# Reading a minibinder's interface with IscA

A phenylalanine on one strand of IscA, the Fe-S cluster assembly iron-binding protein from Laceyella, offers a binder both an aromatic ring to lean on and a backbone to hydrogen-bond with. We follow a 91-residue helical minibinder as it is mutated against this target. All structures and outcomes here come from computation, not from experiment.

Target sequence: MHIEISAGALSRLLEAKPTEEAALRVAAITEGCGCGADVVFEMNWDYVKPDDLVVAVSPALRMVLDRESAQFFGADLAVDWHDRNQAYVLKNKEQIFSNRLLLY

Starting binder: MDLEEVVENYDFKRPKEAFEVAKEALEEDNSEAVVKVVEWYIDNGHLYSIKVLAKYIKESGDPKLREIMREAAEVIYEDGYYNKILEEFLQ

Predicted starting complex, target first:
């Protein structure tokens, strides 16, 4: 998986990072019948878990995804910052998933 | 689910909850409730959920549903992203 983070998003994530060891978890969570309409996107600080996909997006920032989330997003993922919304953008080359993603 | 109460208050917590309301509203031909769900998705940035719901709405000829989906497509387009499913509503 190829992951891109804009300079604006990266600086904000690094300012919010709680510990040097914290990884940024990005998840696609299916809550219903699997028809797709019930997918929730989350971004939060977490520790690395045994089966995580781990991507070093900068020297100071690792991103982690569980197997199901990595399969959902596919080959590429991007994180950007939306100045007007004061929130993160989660997208790939084919679509935008959220333009109001908050860090928990 | 009381669709009239949802229309007046639309205080969803998660995209799944809103989607279930929209599905029930479509089955009952309650276009106003569906419009409120899509507005909530727009307001909260649940853009993927709009794409999925669009597949169910495309079969409707209701002008209110087509208009709210066009507004959603415009929001996504203004953010610089293309969504093929929603493009049909821009025409």
């Amino acid at each position: 998986m190829h992951i891109e983070i804009s300079a604006g998003a990266l600086s904000r994530l690094l300012e919010a990072k709680p510990t040097e060891e914290a990884a940024l978890r990005v998840a696609a969570i299916t809550e219903g019948c699997g028809c797709g309409a019930d997918v929730v996107f989350e971004m939060n600080w977490d520790y690395v878990k045994p089966d995580d996909l781990v991507v070093a997006v900068s020297p100071a920032l690792r991103m982690v995804l569980d197997r199901e989330s990595a399969q959902f997003f596919g080959a590429d993922l991007a994180v950007d910052w939306h100045d007007r919304n004061q929130a993160y953008v989660l997208k790939n080359k084919e679509q935008i998933f959220s333009n109001r993603l908050l860090l928990y | 689910m009381d669709l009239e109460e949802v229309v007046e208050n639309y205080d969803f917590k998660r995209p799944k909850e809103a989607f279930e309301v929209a599905k029930e509203a479509l089955e009952e031909d309650n276009s106003e409730a569906v419009v409120k769900v899509v507005e909530w998705y727009i307001d909260n940035g649940h853009l993927y959920s709009i794409k999925v719901l669009a597949k169910y709405i495309k079969e409707s000829g209701d002008p209110k549903l087509r208009e709210i989906m066009r507004e959603a497509a415009e929001v996504i387009y203004e953010d610089g992203y293309y969504n093929k499913i929603l493009e049909e509503f821009l025409q």

That phenylalanine is target F97, and binder L47 and Y48 both pair with its backbone. Each variant is built on, and compared with, the working design, meaning the best so far.

## R14P, I42K and I76L

R14P, I42K and I76L make predicted binding weaker. Binder R14 forms a salt bridge with target E31, I42 grazes target R100, and I76 rests against target I96. The variant has no reliable pose, so its contacts are unknown. Proline cannot keep the salt bridge, which may contribute.

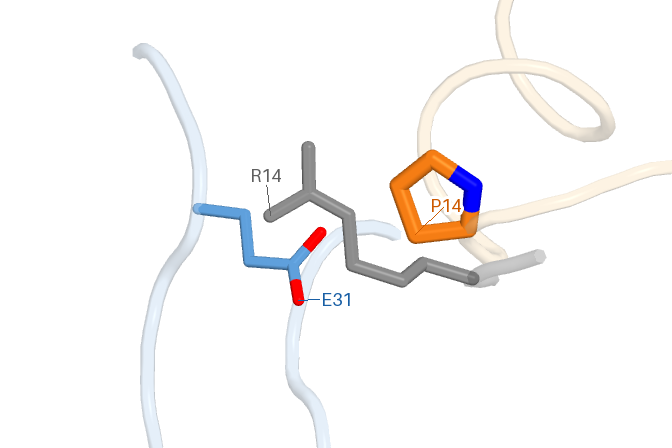
R14P beside target E31, with the old side chain gray, the new one orange and the target's residues blue. The close-ups each come from a single predicted structure, whose polar contacts are dashed; only those that persist from model to model count as bonds in the text.

## N44D, L47N and Y56I

The computed result for N44D, L47N and Y56I is weaker binding. Binder N44 and Y56 contribute little contact, but L47, on helix 4, lies against target I96 and N99. No convincing complex emerges; plausibly, polar asparagine is a poor partner for that isoleucine.

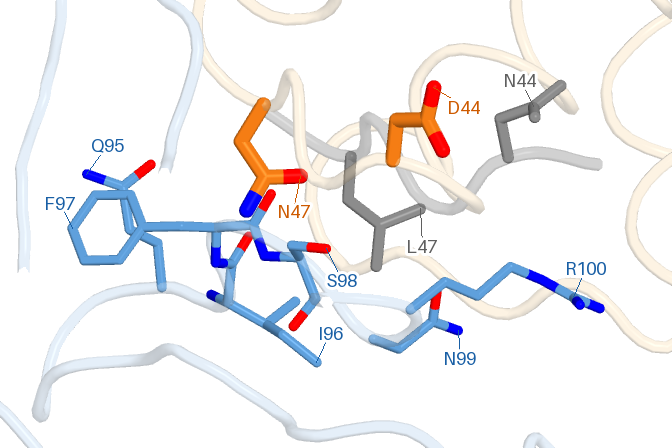
L47N and N44D overlaid on the earlier pose, along target Q95 to R100.

## D43Y

I read the prediction for D43Y as a non-event for binding. Aspartate and tyrosine at this helix 3 position make the same backbone hydrogen bond to target R100, which probably explains the tolerance. The working design keeps D43.

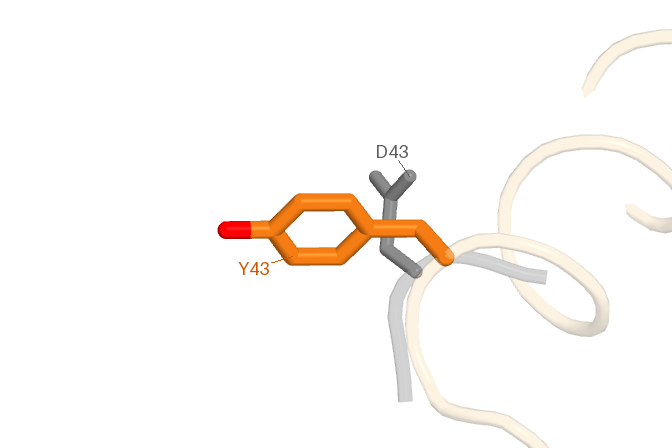
D43Y, with no target residue near enough to draw.

## L47V, V52F and N83A

Carrying L47V, V52F and N83A, the binder is expected to attach less firmly, and its placement is uncertain. Valine shortens the side chain meeting target I96, while phenylalanine may crowd target G36 and A37, where binder V52 sits. Binder N83 only brushes target Q95.

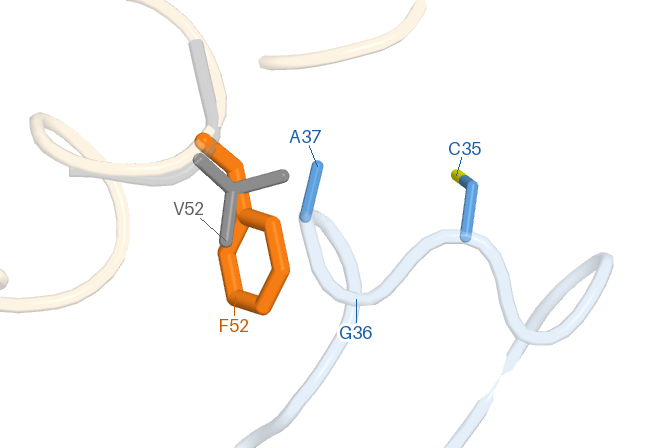
V52F overlaid on the earlier pose, near target C35, G36 and A37.

## D43R, K51Q and I76K

The modelled effect of D43R, K51Q and I76K is a reduction in binding, with no dependable pose. Glutamine may alter binder K51's hydrogen bond to target Q95, and I76K brings charge beside hydrophobic target I96. Neither effect can be separated from that of D43R.

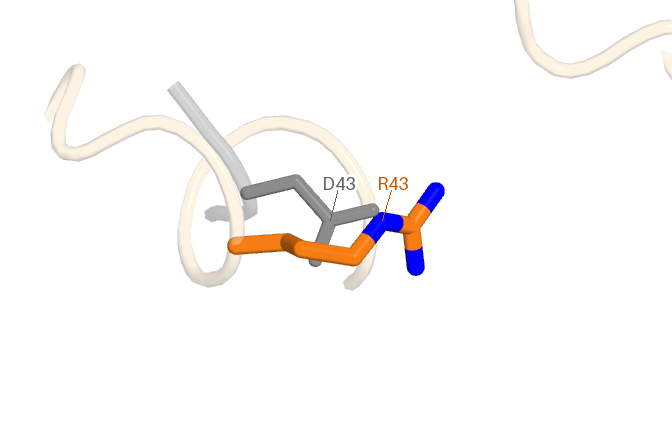
D43R, with no target residue within drawing range.

## R14H, G45R and Y81Q

R14H, G45R and Y81Q weaken predicted binding. All sit in binder loops: R14 pairs with target E31, G45 makes a backbone hydrogen bond to target S98, and Y81 covers target K91 and I96. Without a trustworthy pose, lost charge, backbone freedom and ring surface all remain candidate causes.

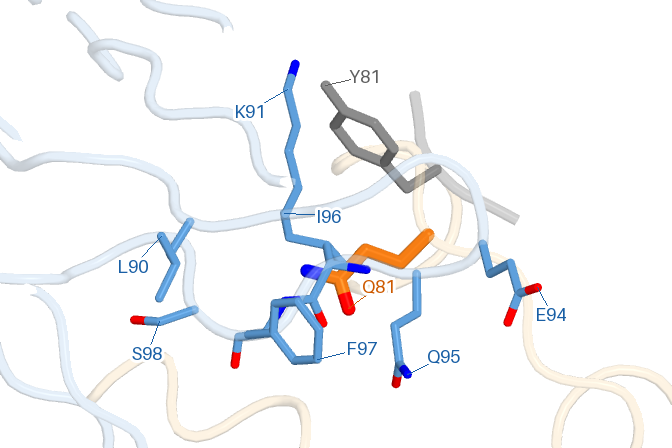
Y81Q overlaid on the earlier pose, with target residues including K91 and I96.

## N44F, V52N and V75I

For N44F, V52N and V75I, computed binding is about unaltered. Binder positions 44 and 75 still just skim target R100 and N99, and N52 keeps target G36 but loses A37. Binder G45 gains a backbone bond with target N99 while I76 loses its packing against target I96, perhaps an even trade. Nothing is carried forward.

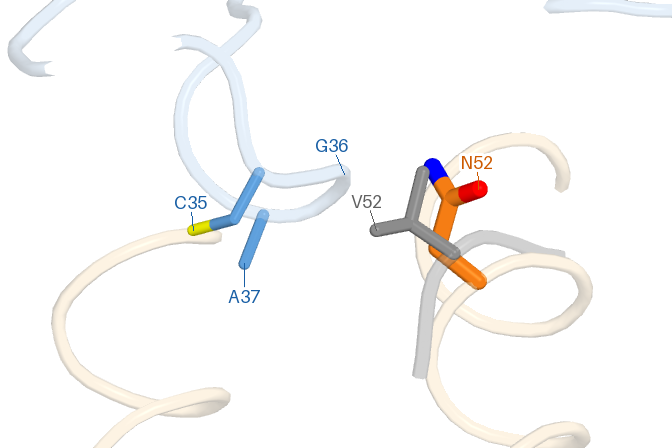
V52N beside target C35, G36 and A37.

## S49F

As I see the prediction, S49F is a loss for binding. This small helix 4 serine scarcely reaches target A37, yet replacing it leaves no credible complex. A ring may simply not fit: light contact need not mean spare room.

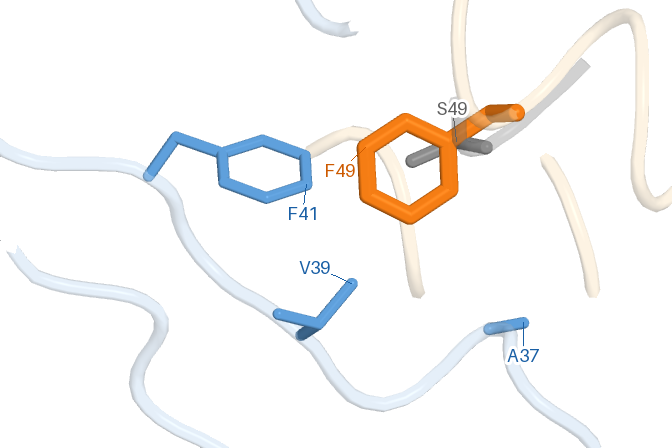
S49F with target A37, V39 and F41.

## G45P

With G45P, the binder is predicted to hold less firmly, without a settled pose. Binder G45 makes a backbone hydrogen bond to target S98. Proline restricts backbone angles and lacks an amide hydrogen, so it probably disrupts this loop's fit.

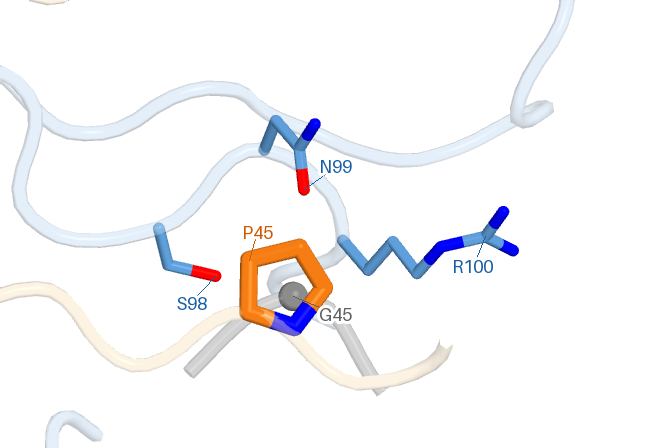
G45P overlaid on the earlier pose, by target S98, N99 and R100.

## N44E, H46W and Y48I

Against the working design, N44E, H46W and Y48I reduce computed binding. Binder N44 and H46 touch the target lightly, whereas Y48 nestles among target V39, F41, F72, Q95 and F97. Isoleucine likely underfills this largely hydrophobic pocket, though the variant cannot be placed reliably and the other mutations may contribute.

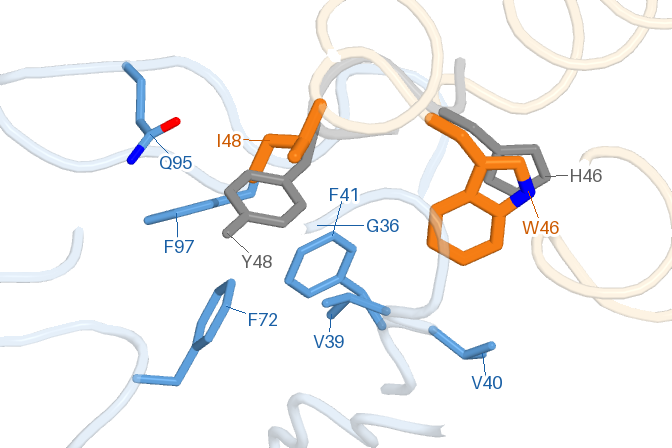
Y48I and H46W with target residues including F41, F72 and F97.

## I76V

I76V makes predicted binding essentially no different. The shorter side chain on helix 5 now only grazes target I96, suggesting that this packing matters little. The working design retains I76.

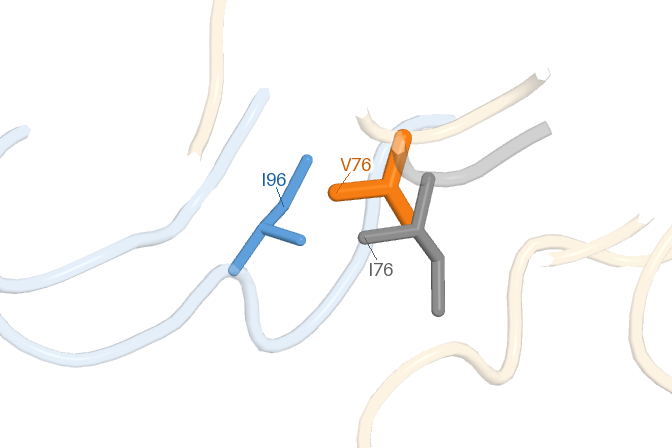
I76V beside target I96.

## V7R, D43Y and D79E

The calculation for V7R, D43Y and D79E gives tighter binding, and all three enter the working design. On helix 5, binder E79 keeps aspartate's hydrogen bonds to target H82 and N99 and adds packing against target I96, which binder I76 gives up. Binder G45 gains a backbone bond with target N99, while Y81 now bonds to the backbone of target N92 and leans on E94.

Glutamate's extra reach is an attractive explanation, since D43Y alone is neutral and binder position 7 makes no lasting contact either way. However, no variant isolates D79E.

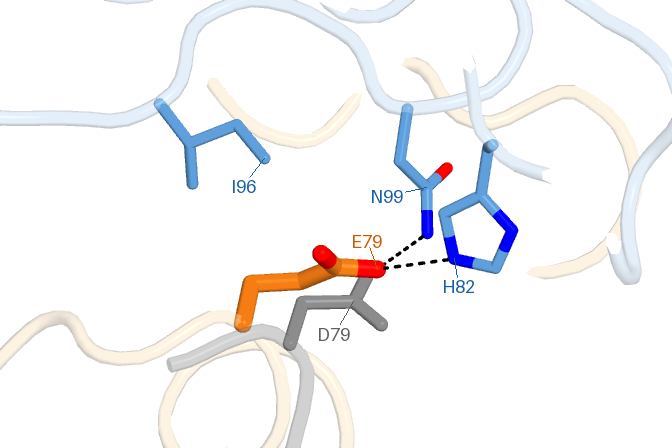
D79E with target H82, I96 and N99.

## K13E, K64L and Y81F

I take K13E, K64L and Y81F to be a large predicted loss, with no clear pose. Neither binder lysine steadily contacts the target. Y81F removes the hydroxyl that presumably bonds to target N92's backbone, making it the natural suspect, although the charge changes could also matter.

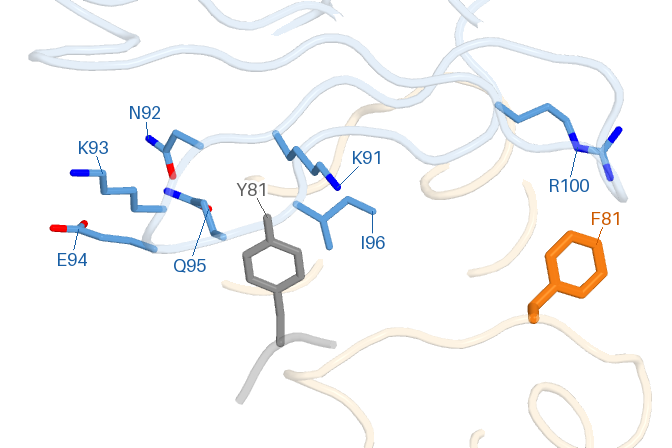
Y81F overlaid on the earlier pose, with target residues including K91, N92 and E94.

## N83P

Carrying N83P, the binder is expected to attach far more firmly, and the mutation joins the working design. Neither residue at this loop position holds a steady target contact, so the contacts do not explain the gain. Proline might stiffen the loop carrying binder Y81, but that is conjecture.

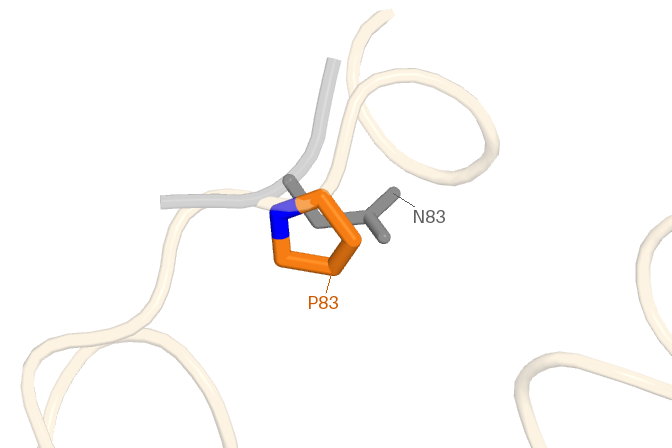
N83P, with no target residue close enough to show.

## L47A, Y56R and E79L

The predicted effect of L47A, Y56R and E79L is a steep reduction in binding, leaving the pose unresolved. Alanine offers target I96 much less surface than binder L47, and leucine cannot reproduce binder E79's hydrogen bonds to target H82 and N99. Either could matter more than Y56R, at a position that merely brushes target C35.

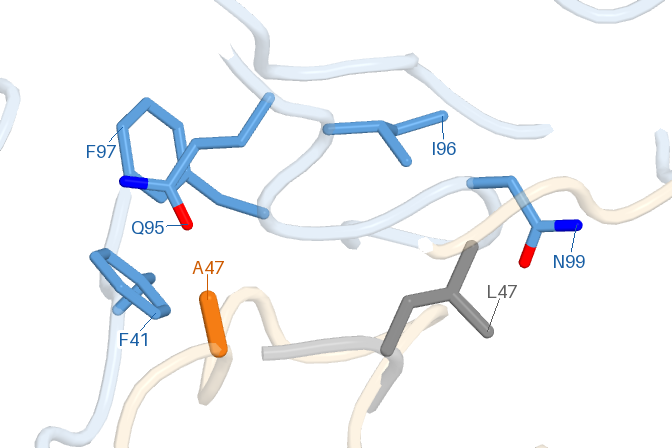
L47A overlaid on the earlier pose, with target residues including I96, F97 and N99.

## H46I

H46I makes modelled binding far weaker, with no reliable complex. Binder H46 hardly touches target F97, so direct contact explains little. A beta-branched residue might distort the backbone between binder G45 and L47, both hydrogen-bonded to the target.

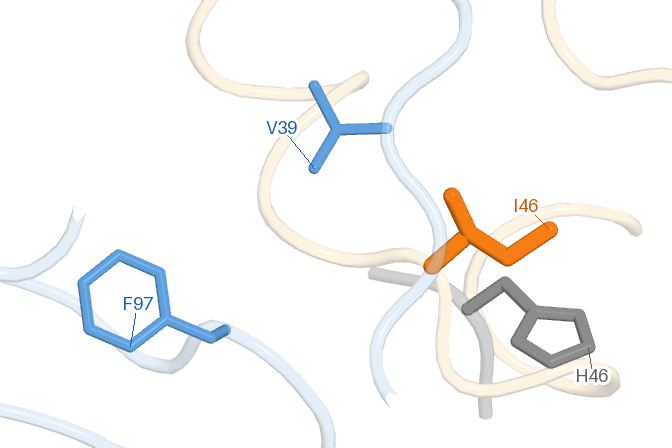
H46I near target V39 and F97.

## S49A, E79R and Y81W

Computed for S49A, E79R and Y81W: much weaker binding and no dependable pose. In the working design, S49 hydrogen-bonds to target D38, which alanine's side chain cannot do. E79R reverses the charge facing target H82, and Y81W replaces the phenol near target N92 with a bulkier ring. Any of these could contribute.

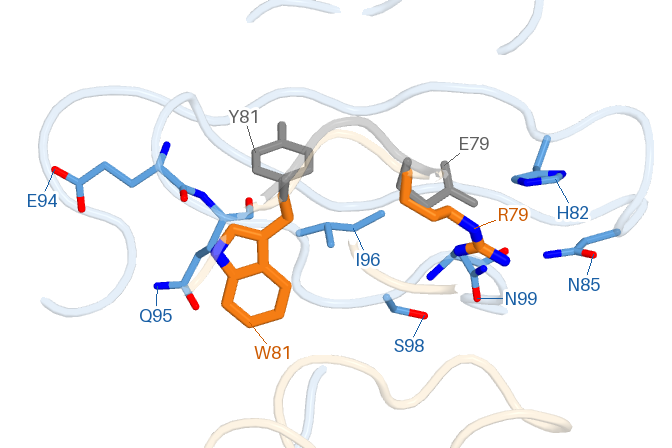
Y81W and E79R overlaid on the earlier pose, with target residues including H82, E94 and I96.

## K23H, G45N and Y48F

By my reading, K23H, G45N and Y48F are a heavy loss for predicted binding, and the new contacts are unknown. Histidine may not reach target C35's backbone as binder K23 does from helix 2. Asparagine may strain the loop beside target S98 and N99. Y48F removes only a hydroxyl, whose worth this combination cannot reveal.

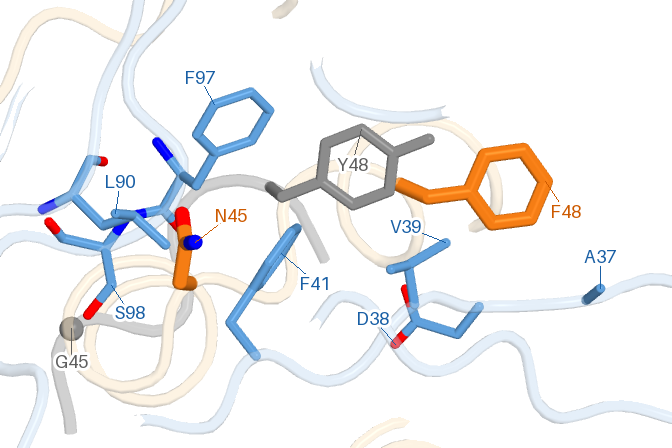
Y48F and G45N overlaid on the earlier pose, with target residues including F41, F97 and S98.

## Y48W

With Y48W, the binder is predicted to attach far less firmly. Tryptophan keeps target F41, F72, Q95 and F97 and even adds a hydrogen bond to target G36's backbone. However, it loses target V39, and binder S49 loses its bond to target D38. The larger ring seems to disturb the local fit by more than a new bond repays.

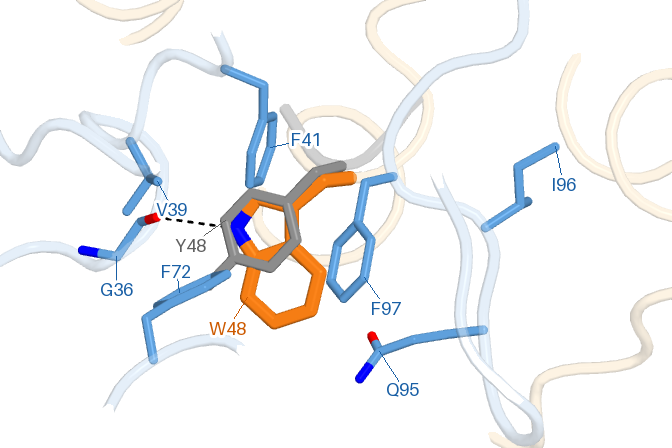
Y48W with target residues including G36, V39, F41 and F97.

## The final design

The best design overall carries V7R, D43Y, D79E and N83P, and its predicted binding is far stronger than the starting binder's.

Final binder: MDLEEVRENYDFKRPKEAFEVAKEALEEDNSEAVVKVVEWYIYNGHLYSIKVLAKYIKESGDPKLREIMREAAEVIYEEGYYPKILEEFLQ

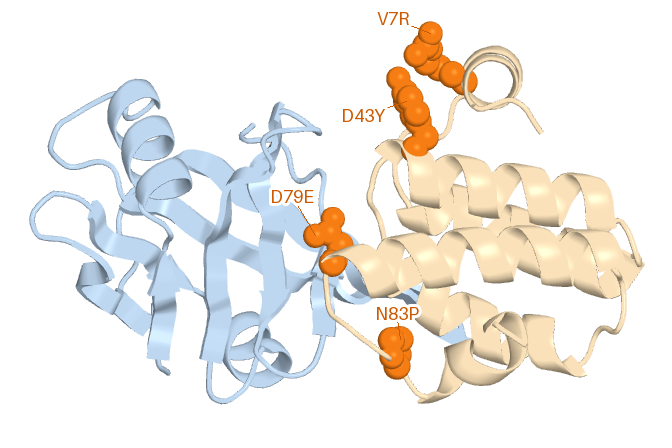
The final complex, with the target pale blue, the binder pale orange and side chains that differ from the start as orange spheres.

## What IscA wants from a binder

The predictions favor a binder that follows target F97 to R100 with backbone hydrogen bonds from positions 43, 45, 47 and 48. On the binder, position 43 accepts aspartate or tyrosine, while G45 and H46 appear worth keeping for loop shape. L47 supplies hydrophobic surface against target I96, Y48 fits the pocket lined by target F41, F72 and F97, and small, polar S49 reaches target D38.

Around this core, the favored binder has R14 pairing with target E31 and E42, E79 bonding to target H82 and N99, Y81 both packing and bonding near target N92, and proline at 83. Support for L47, R14, E79 and Y81 comes only from contacts and combined mutations. The clearest things to avoid, each predicted to hurt on its own, are proline at binder position 45, isoleucine at 46, tryptophan at 48 and phenylalanine at 49.